Editing an antibody against a clostridial U32 family peptidase

The starting design is an antibody Fv whose heavy chain (HC) and light chain (LC) sit against the helices and neighboring loops of a U32 family peptidase from Clostridia, possibly just one domain of that protein. Every structure and binding effect here comes from computation, not measurement. Residues are numbered sequentially along each chain, and those without an HC or LC label belong to the target.

Target: MEAILVQVNPKEIDFLNKIIEGYDGLAMVTTADAKEGLVEVHVTPDTREEVIRILEDFPVPVKILRR

Starting design: VH: QVQLVQSGAEVKKPGASVKVSCKASGYTSTHSVMHWVRQAPGQRLEWMGWITSYVGEKRYSQKFQDRVTITRDTSTTTAYMELSSLRSEDTAVYYCALRYNFGLRGIRVIWGQGTMVTVSS VL: DIVMTQSPDSLAVSLGERATINCKSSQSLLGSGGTRNKLAWYQQKPGQPPNLLIYWANTRASGVPDRFSGSGSGTDFTLTISSLQAEDVAVYYCHQYNSLPYTFGGGTKVEIK

Computed backbone of the complex, before any changes:
């Protein structure tokens, strides 16, 4: 299982978690570095593309560091 | 299948407030975003703010920050936009618009029918 | 604020001919994810709410006919209607959703010549 690495404003981490969790079982979110806003979005091969599309159209800025 | 029904037209005096409702019927999701957009007669569309349907996170246009309040009631699937200290230039049709990201199936935006707000002395 | 400038303000096109609408933004609309331009095109008919045609600059929304296409990147974008139909008479708006506040172009009125 690989992770998509993203960066958000640290204040948005909780919002990111809550939105991703709303997509029933699509991905799991873990915080890699709270102070730097680094978050890992854990996906399967089957869910990767769908999760990337969600992140690319997120309501707040999301930088995708590792796809 | 989702429909947005807005409250009816309103006539207001300068200095008053107006609160427009937007009820979603049919399926809604925790990851959808409700936008409020207005359009003065013959003018371009103007974005006012958004609120997430269940999380309740919100953002406002700085132009309206001091006068607009966007809220939602998850139990009735209804969003509200309240604009205070009304002026004649606030005369416009006010729309709610619900944006969904369906991942691989793409993006959908559903619009309410609009609410005419007229501000006149 | 990102200023969205449309041209032309109005356009008269014969049925079956091509209509081309341009939109410029005062700043890049490339999103922070690095791959998507956060530019949409809306169609609005009198007395109706806007209807989404294109998002991400070039992706047709569901149910939108193939004659509508979007192109461009960065600050320069184009909506093309390849073969104008009678039902395409409307005002068209470009819209950026990259930076708050989100902003719209001034609109382009498309008419049958």
């Amino acid at each position: 299982m690989e992770a998509i690495l993203v960066q958000v404003n640290p204040k948005e981490i909780d919002f990111l978690n809550k939105i991703i969790e709303g997509y029933d079982g699509l991905a799991m979110v873990t915080t890699a570095d709270a102070k730097e806003g680094l978050v890992e979005v854990h996906v399967t091969p089957d869910t990767r593309e769908e999760v990337i599309r969600i992140l690319e159209d997120f309501p707040v800025p999301v930088k995708i560091l590792r796809r | 299948q989702v429909q947005l029904v807005q409250s009816g037209a309103e006539v207001k005096k300068p200095g008053a407030s107006v609160k427009v409702s937007c009820k979603a019927s049919g399926y809604t999701s925790t990851h959808s975003v409700m936008h409020w957009v207005r359009q003065a007669p013959g003018q371009r569309l103007e974005w006012m703010g958004w609120i997430t349907s269940y999380v309740g996170e919100k953002r406002y246009s700085q132009k309206f920050q001091d006068r607009v309040t966007i809220t939602r009631d998850t139990s009735t699937t209804t969003a509200y936009m309240e604009l205070s200290s009304l002026r004649s230039e606030d005369t416009a049709v006010y729309y709610c618009a619900l944006r969904y990201n369906f991942g691989l199936r793409g993006i959908r935006v559903i619009w309410g029918q609009g609410t005419m707000v007229t501000v006149s002395s | 604020d990102i200023v969205m400038t449309q041209s032309p303000d109005s356009l008269a096109v014969s049925l079956g001919e091509r209509a081309t609408i341009n939109c410029k933004s005062s700043q890049s609309l490339l999103g922070s994810g690095g791959t998507r331009n956060k530019l949409a095109w809306y169609q609005q008919k009198p007395g109706q709410p806007p209807n989404l045609l294109i998002y991400w600059a070039n992706t047709r929304a569901s149910g939108v006919p193939d004659r509508f296409s979007g192109s461009g990147s960065g600050t320069d974008f184009t909506l093309t209607i390849s073969s104008l139909q009678a039902e395409d008479v409307a005002v068209y708006y470009c819209h950026q959703y990259n930076s708050l506040p989100y902003t719209f172009g001034g609109g382009t009125k498309v008419e049958i010549k």

HC CDR2 covers a greasy patch formed by Phe15, Pro59 and Val60. HC CDR3 reaches Tyr23 and the helix running from Glu49 to Asp57. LC CDR1 meets Glu56 and the backbone of Val62, while LC Trp56, in CDR2, rests against Arg53 and Asp57. Each mutant is built on, and compared with, the best design so far, called the incumbent.

HC L104P replaces a CDR3 leucine that lies against Glu49 and Glu50. Predicted affinity falls sharply, and the mutant cannot be placed reliably on the target. Proline has less reach and restricts the backbone, so it may both lose the contact and distort the loop.

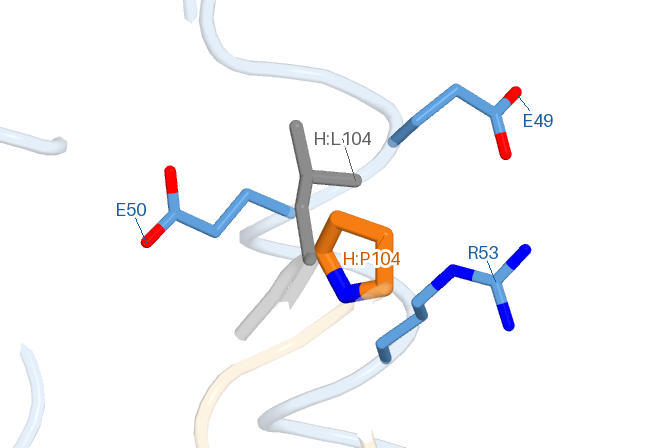
HC L104P near Glu49, Glu50 and Arg53, with the old side chain gray, the new one orange and target residues blue. Only one of the repeated predictions is pictured each time, with dashes for its possible hydrogen bonds; the description keeps to bonds found in a majority of the models.

LC G31Y puts a large ring on a CDR1 glycine with no steady target contact. It comes out behind in the prediction. The tyrosine touches Glu56, Val62 and Ile64 and hydrogen-bonds to the Val62 backbone, but LC Ser32 and LC Gly33 lose their bonds to Val62, and LC Thr35 its bond to Glu56. The ring seems to displace more than it supplies.

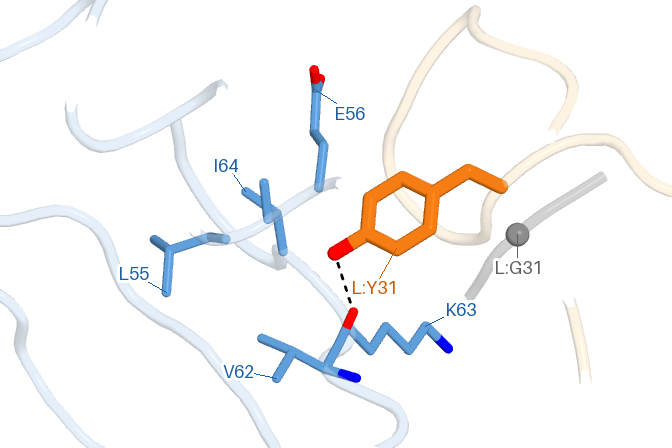
LC G31Y with Glu56, Val62 and Ile64.

LC G34A adds a methyl group to another CDR1 glycine that makes no lasting contact. Predicted affinity falls. Alanine finds no partner either, and the loop's bonds to Val62 disappear, as does that of HC Asn101 to Tyr23. Glycine permits backbone angles that alanine disfavors, and this loop may need them.

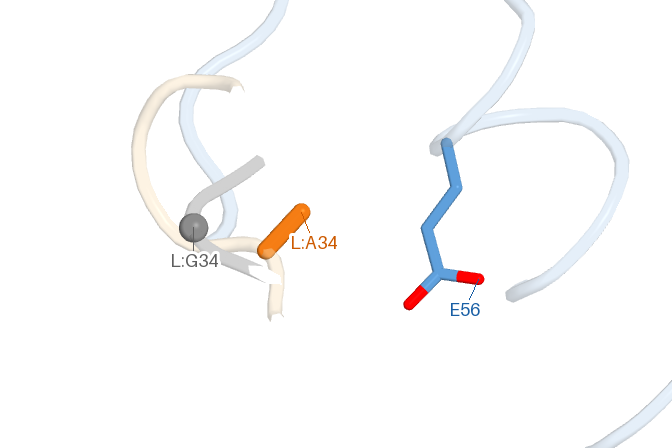
LC G34A beside Glu56.

HC R59G removes the CDR2 arginine that forms a salt bridge with Glu12. The prediction puts this mutant behind. Glycine reaches nothing, and across the interface LC Trp56 leaves Asp57 and LC Gly33 loses its bond to Val62. The arginine probably matters both as a partner for Glu12 and as a counterweight to nearby HC Glu57, which shares that residue's negative charge.

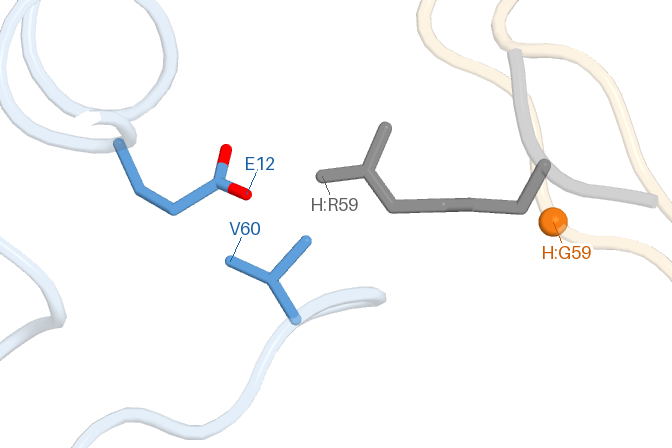
HC R59G with Glu12 and Val60.

HC L104H returns to the leucine against Glu49 and Glu50, this time with a polar ring. It comes out far behind in the prediction, with no dependable binding position. Since proline fares similarly, leucine's shape and nonpolar surface may be what suits the carbon stems of these glutamates.

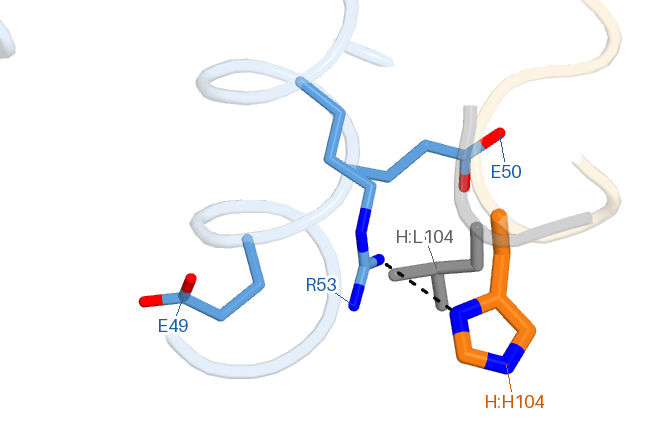
HC L104H near Glu49, Glu50 and Arg53.

HC Y100L swaps a CDR3 tyrosine, which has no steady hold on the target, for leucine. Predicted affinity rises, and this mutant becomes the incumbent. The leucine also stays clear of the target. HC Val55 gains Ile19, while hydrogen bonds from HC Asn101 to Tyr23 and from LC Trp56 to Asp57 drop out. These contacts do not explain the gain, which may come from how the loop settles within the antibody.

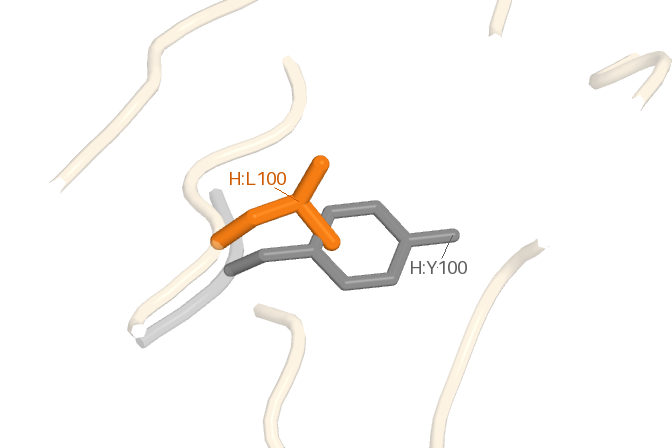
HC Y100L, with no target residue close enough to draw.

HC R105G strips the side chain from a CDR3 arginine that likewise lacks a steady contact. The result is a large fall in predicted affinity. Glycine touches nothing, HC Leu104 picks up Arg53, and HC Asn101 loses its bond to the Arg53 backbone. The arginine may brace the loop, or offer a helpful positive charge toward this acidic surface.

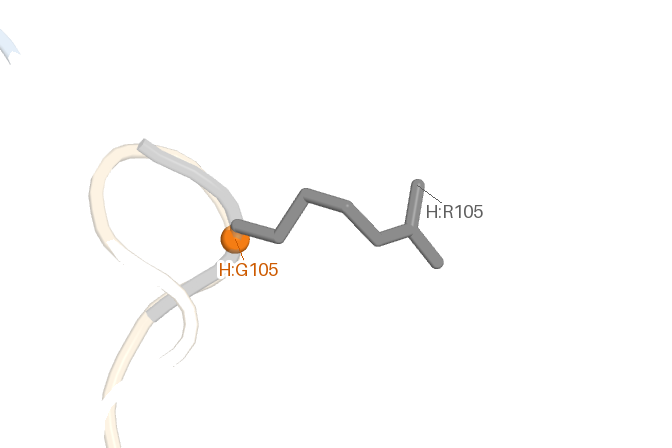
HC R105G, with no target residue in drawing range.

HC T52V exchanges a hydroxyl for a methyl on a CDR2 threonine that touches Phe15. The mutant comes out ahead in the prediction and takes over as incumbent. Valine keeps the Phe15 contact, LC Trp56 regains its bond to Asp57, and HC Val55 lets go of Ile19. A wholly nonpolar side chain of the same shape is probably a better neighbor for the aromatic ring.

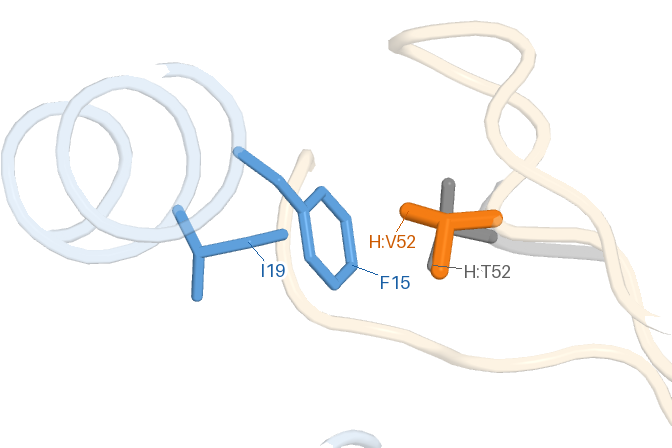
HC T52V with Phe15 and Ile19.

HC V55Q puts a longer, polar side chain in place of the CDR2 valine lying against Phe15 and Lys18. Predicted affinity falls. Glutamine touches the same residues without adding a hydrogen bond, and LC Trp56 parts from Asp57. Pressing an unpaired amide against a greasy patch is a likely cost.

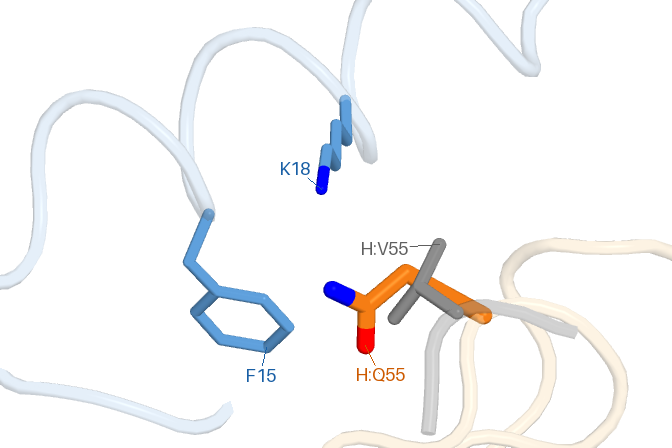
HC V55Q with Phe15 and Lys18.

HC N101S shortens a CDR3 asparagine that touches Ile54, bonds to the Arg53 backbone and, in some models, uses its own backbone to bond to Tyr23. In the prediction, the mutant lands far behind. Serine keeps none of these contacts, HC Leu104 loses Glu49, and HC Ile107 loses Asp57. New LC contacts with Lys63 and Pro59 do not compensate. Serine is probably too short to anchor the loop to the helix.

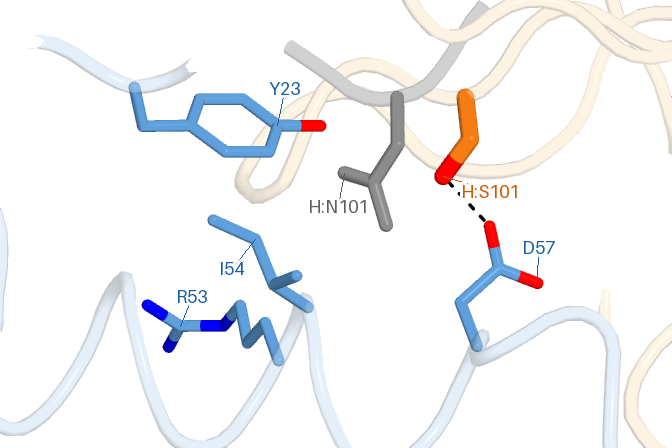
HC N101S with Tyr23, Arg53, Ile54 and Asp57.

HC I107N makes a polar residue of the CDR3 isoleucine resting against Asp57. Predicted affinity drops steeply. The asparagine does hydrogen-bond to Asp57, and HC Phe102 reaches Ile19 and Pro59, but HC Asn101 loses Ile54, HC Leu104 loses Glu49, and LC Gly33 loses Val62. The loop appears to shift, suggesting that isoleucine's bulk is worth more than the new bond.

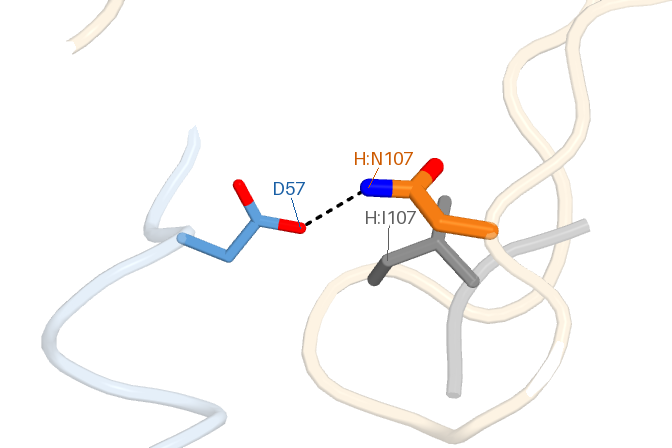
HC I107N beside Asp57.

HC H31I changes a CDR1 histidine that leans on Tyr23. Predicted affinity holds about level, and the incumbent stays. Isoleucine touches Ile19 and Gly22 as well as Tyr23, so this position seems tolerant, with little reward for wider contact.

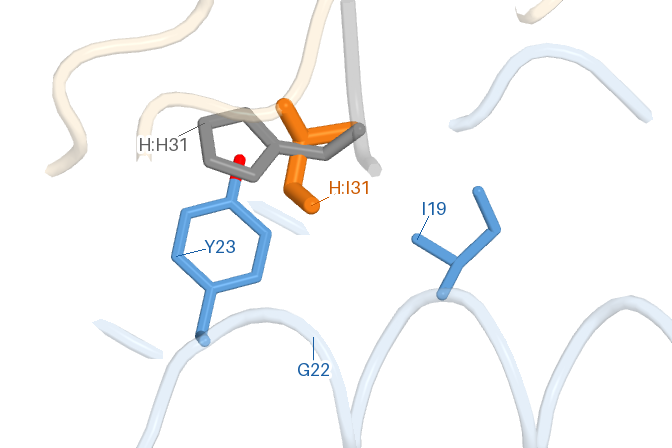
HC H31I with Ile19, Gly22 and Tyr23.

LC G33L adds a large nonpolar side chain to the CDR1 glycine whose backbone bonds to that of Val62. The prediction is roughly a tie, so the edit is not kept. Leucine preserves that bond and touches Leu55, Glu56, Val62 and Ile64, while LC Ser32 gains Pro61. However, LC Trp56 comes away from Asp57, which may cancel the benefit.

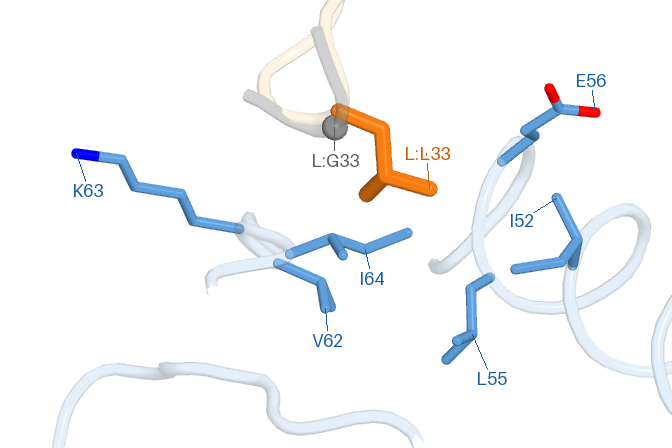
LC G33L with Leu55, Glu56, Val62 and Ile64.

LC G33S gives the same glycine, with its backbone bond to Val62, a small polar side chain. This mutant comes out ahead in the prediction and is the new incumbent. Serine keeps the bond and touches Glu56 and Ile64, and LC Ser32 again gains Pro61. It seems small enough to add contact without dislodging LC Trp56.

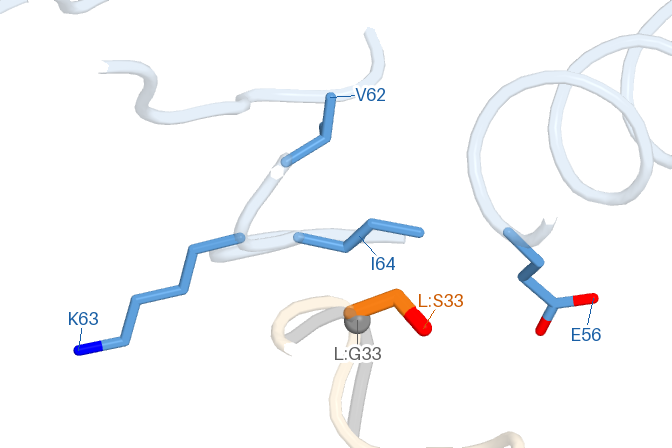
LC G33S with Glu56, Val62 and Ile64.

LC S33N enlarges that serine, now touching Glu56 and Ile64 and bonded to Val62. Predicted affinity falls. Asparagine bonds to the backbones of Val62 and Ile64 and touches Lys63 and Ile64, but the Glu56 contact goes, LC Ser32 loses Pro61, and LC Trp56 leaves Asp57. As with leucine, a larger side chain here seems to strain the fit elsewhere.

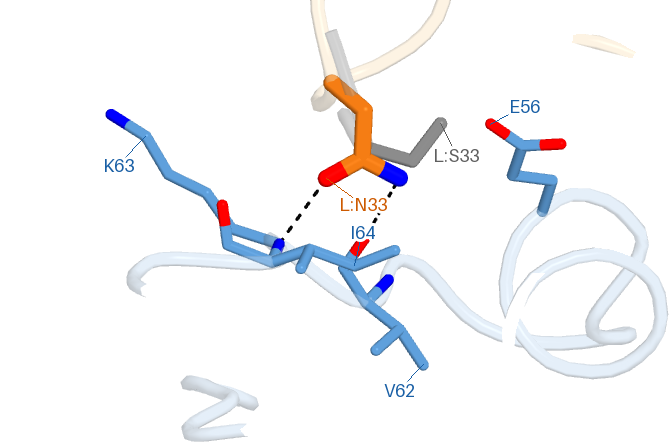
LC S33N with Glu56, Val62, Lys63 and Ile64.

LC G31Y is tried again, with the contact-free glycine now in a loop carrying LC Ser33. The mutant comes out behind in the prediction. Tyrosine reaches Glu56 and the Val62 backbone, while LC Ser32 loses Pro61 and Val62, and LC Ser33 loses Glu56. In both settings, the ring appears to compete with its own neighbors.

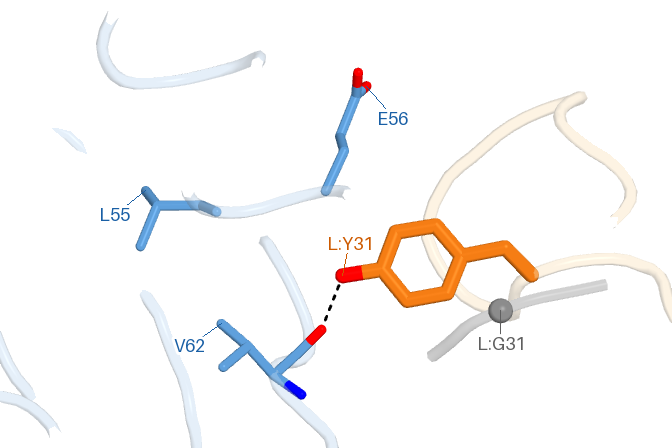
LC G31Y with Leu55, Glu56 and Val62.

LC L100M replaces a CDR3 leucine that has no steady target contact. Predicted affinity is essentially unchanged, and the incumbent stands. Methionine only grazes Pro59, and LC Tyr102 gains a bond to the Pro59 backbone as LC Trp56 loses its bond to Asp57, perhaps an even trade.

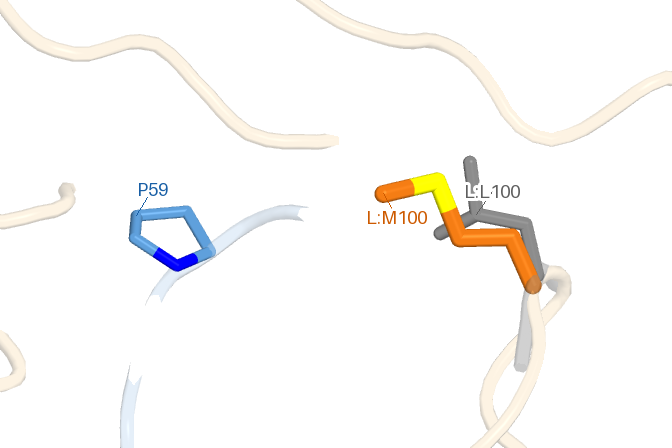
LC L100M beside Pro59.

The best design overall carries HC Y100L, HC T52V and LC G33S. It comes out far ahead of the start in the prediction, with a confidently modeled interface.

Final design: VH: QVQLVQSGAEVKKPGASVKVSCKASGYTSTHSVMHWVRQAPGQRLEWMGWIVSYVGEKRYSQKFQDRVTITRDTSTTTAYMELSSLRSEDTAVYYCALRLNFGLRGIRVIWGQGTMVTVSS VL: DIVMTQSPDSLAVSLGERATINCKSSQSLLGSSGTRNKLAWYQQKPGQPPNLLIYWANTRASGVPDRFSGSGSGTDFTLTISSLQAEDVAVYYCHQYNSLPYTFGGGTKVEIK

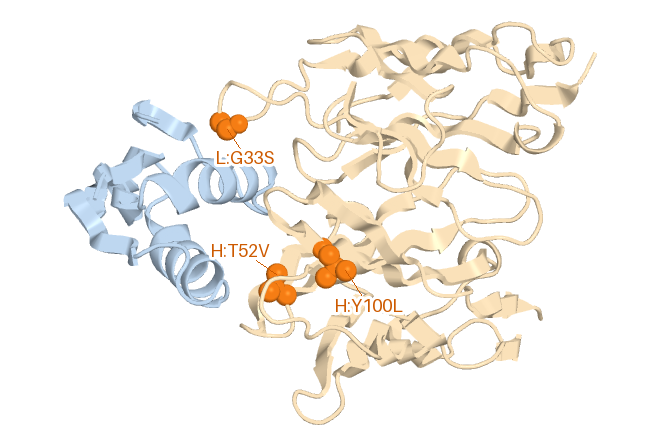
The final complex, with the target pale blue, the binder pale orange and side chains that differ from the start as orange spheres.

Against this target, the predictions favor nonpolar cover for Phe15, with valines at HC 52 and 55 beside HC Trp50, and HC Arg59 paired with Glu12. The helix from Glu49 to Asp57 is the most sensitive part. There they favor HC Asn101 for its reach to the Arg53 backbone, and the branched nonpolar side chains of HC Leu104 and HC Ile107, even against acidic residues. Away from direct contact, they prefer leucine to tyrosine at HC 100 and arginine to glycine at HC 105. Near Val62, they favor a compact LC CDR1 that keeps its backbone hydrogen bonds, with glycines at LC 31 and 34 and serine at LC 33. They argue against crowding that loop, shortening HC Asn101, or trading well-fitted nonpolar side chains for polar ones, even when doing so adds a hydrogen bond.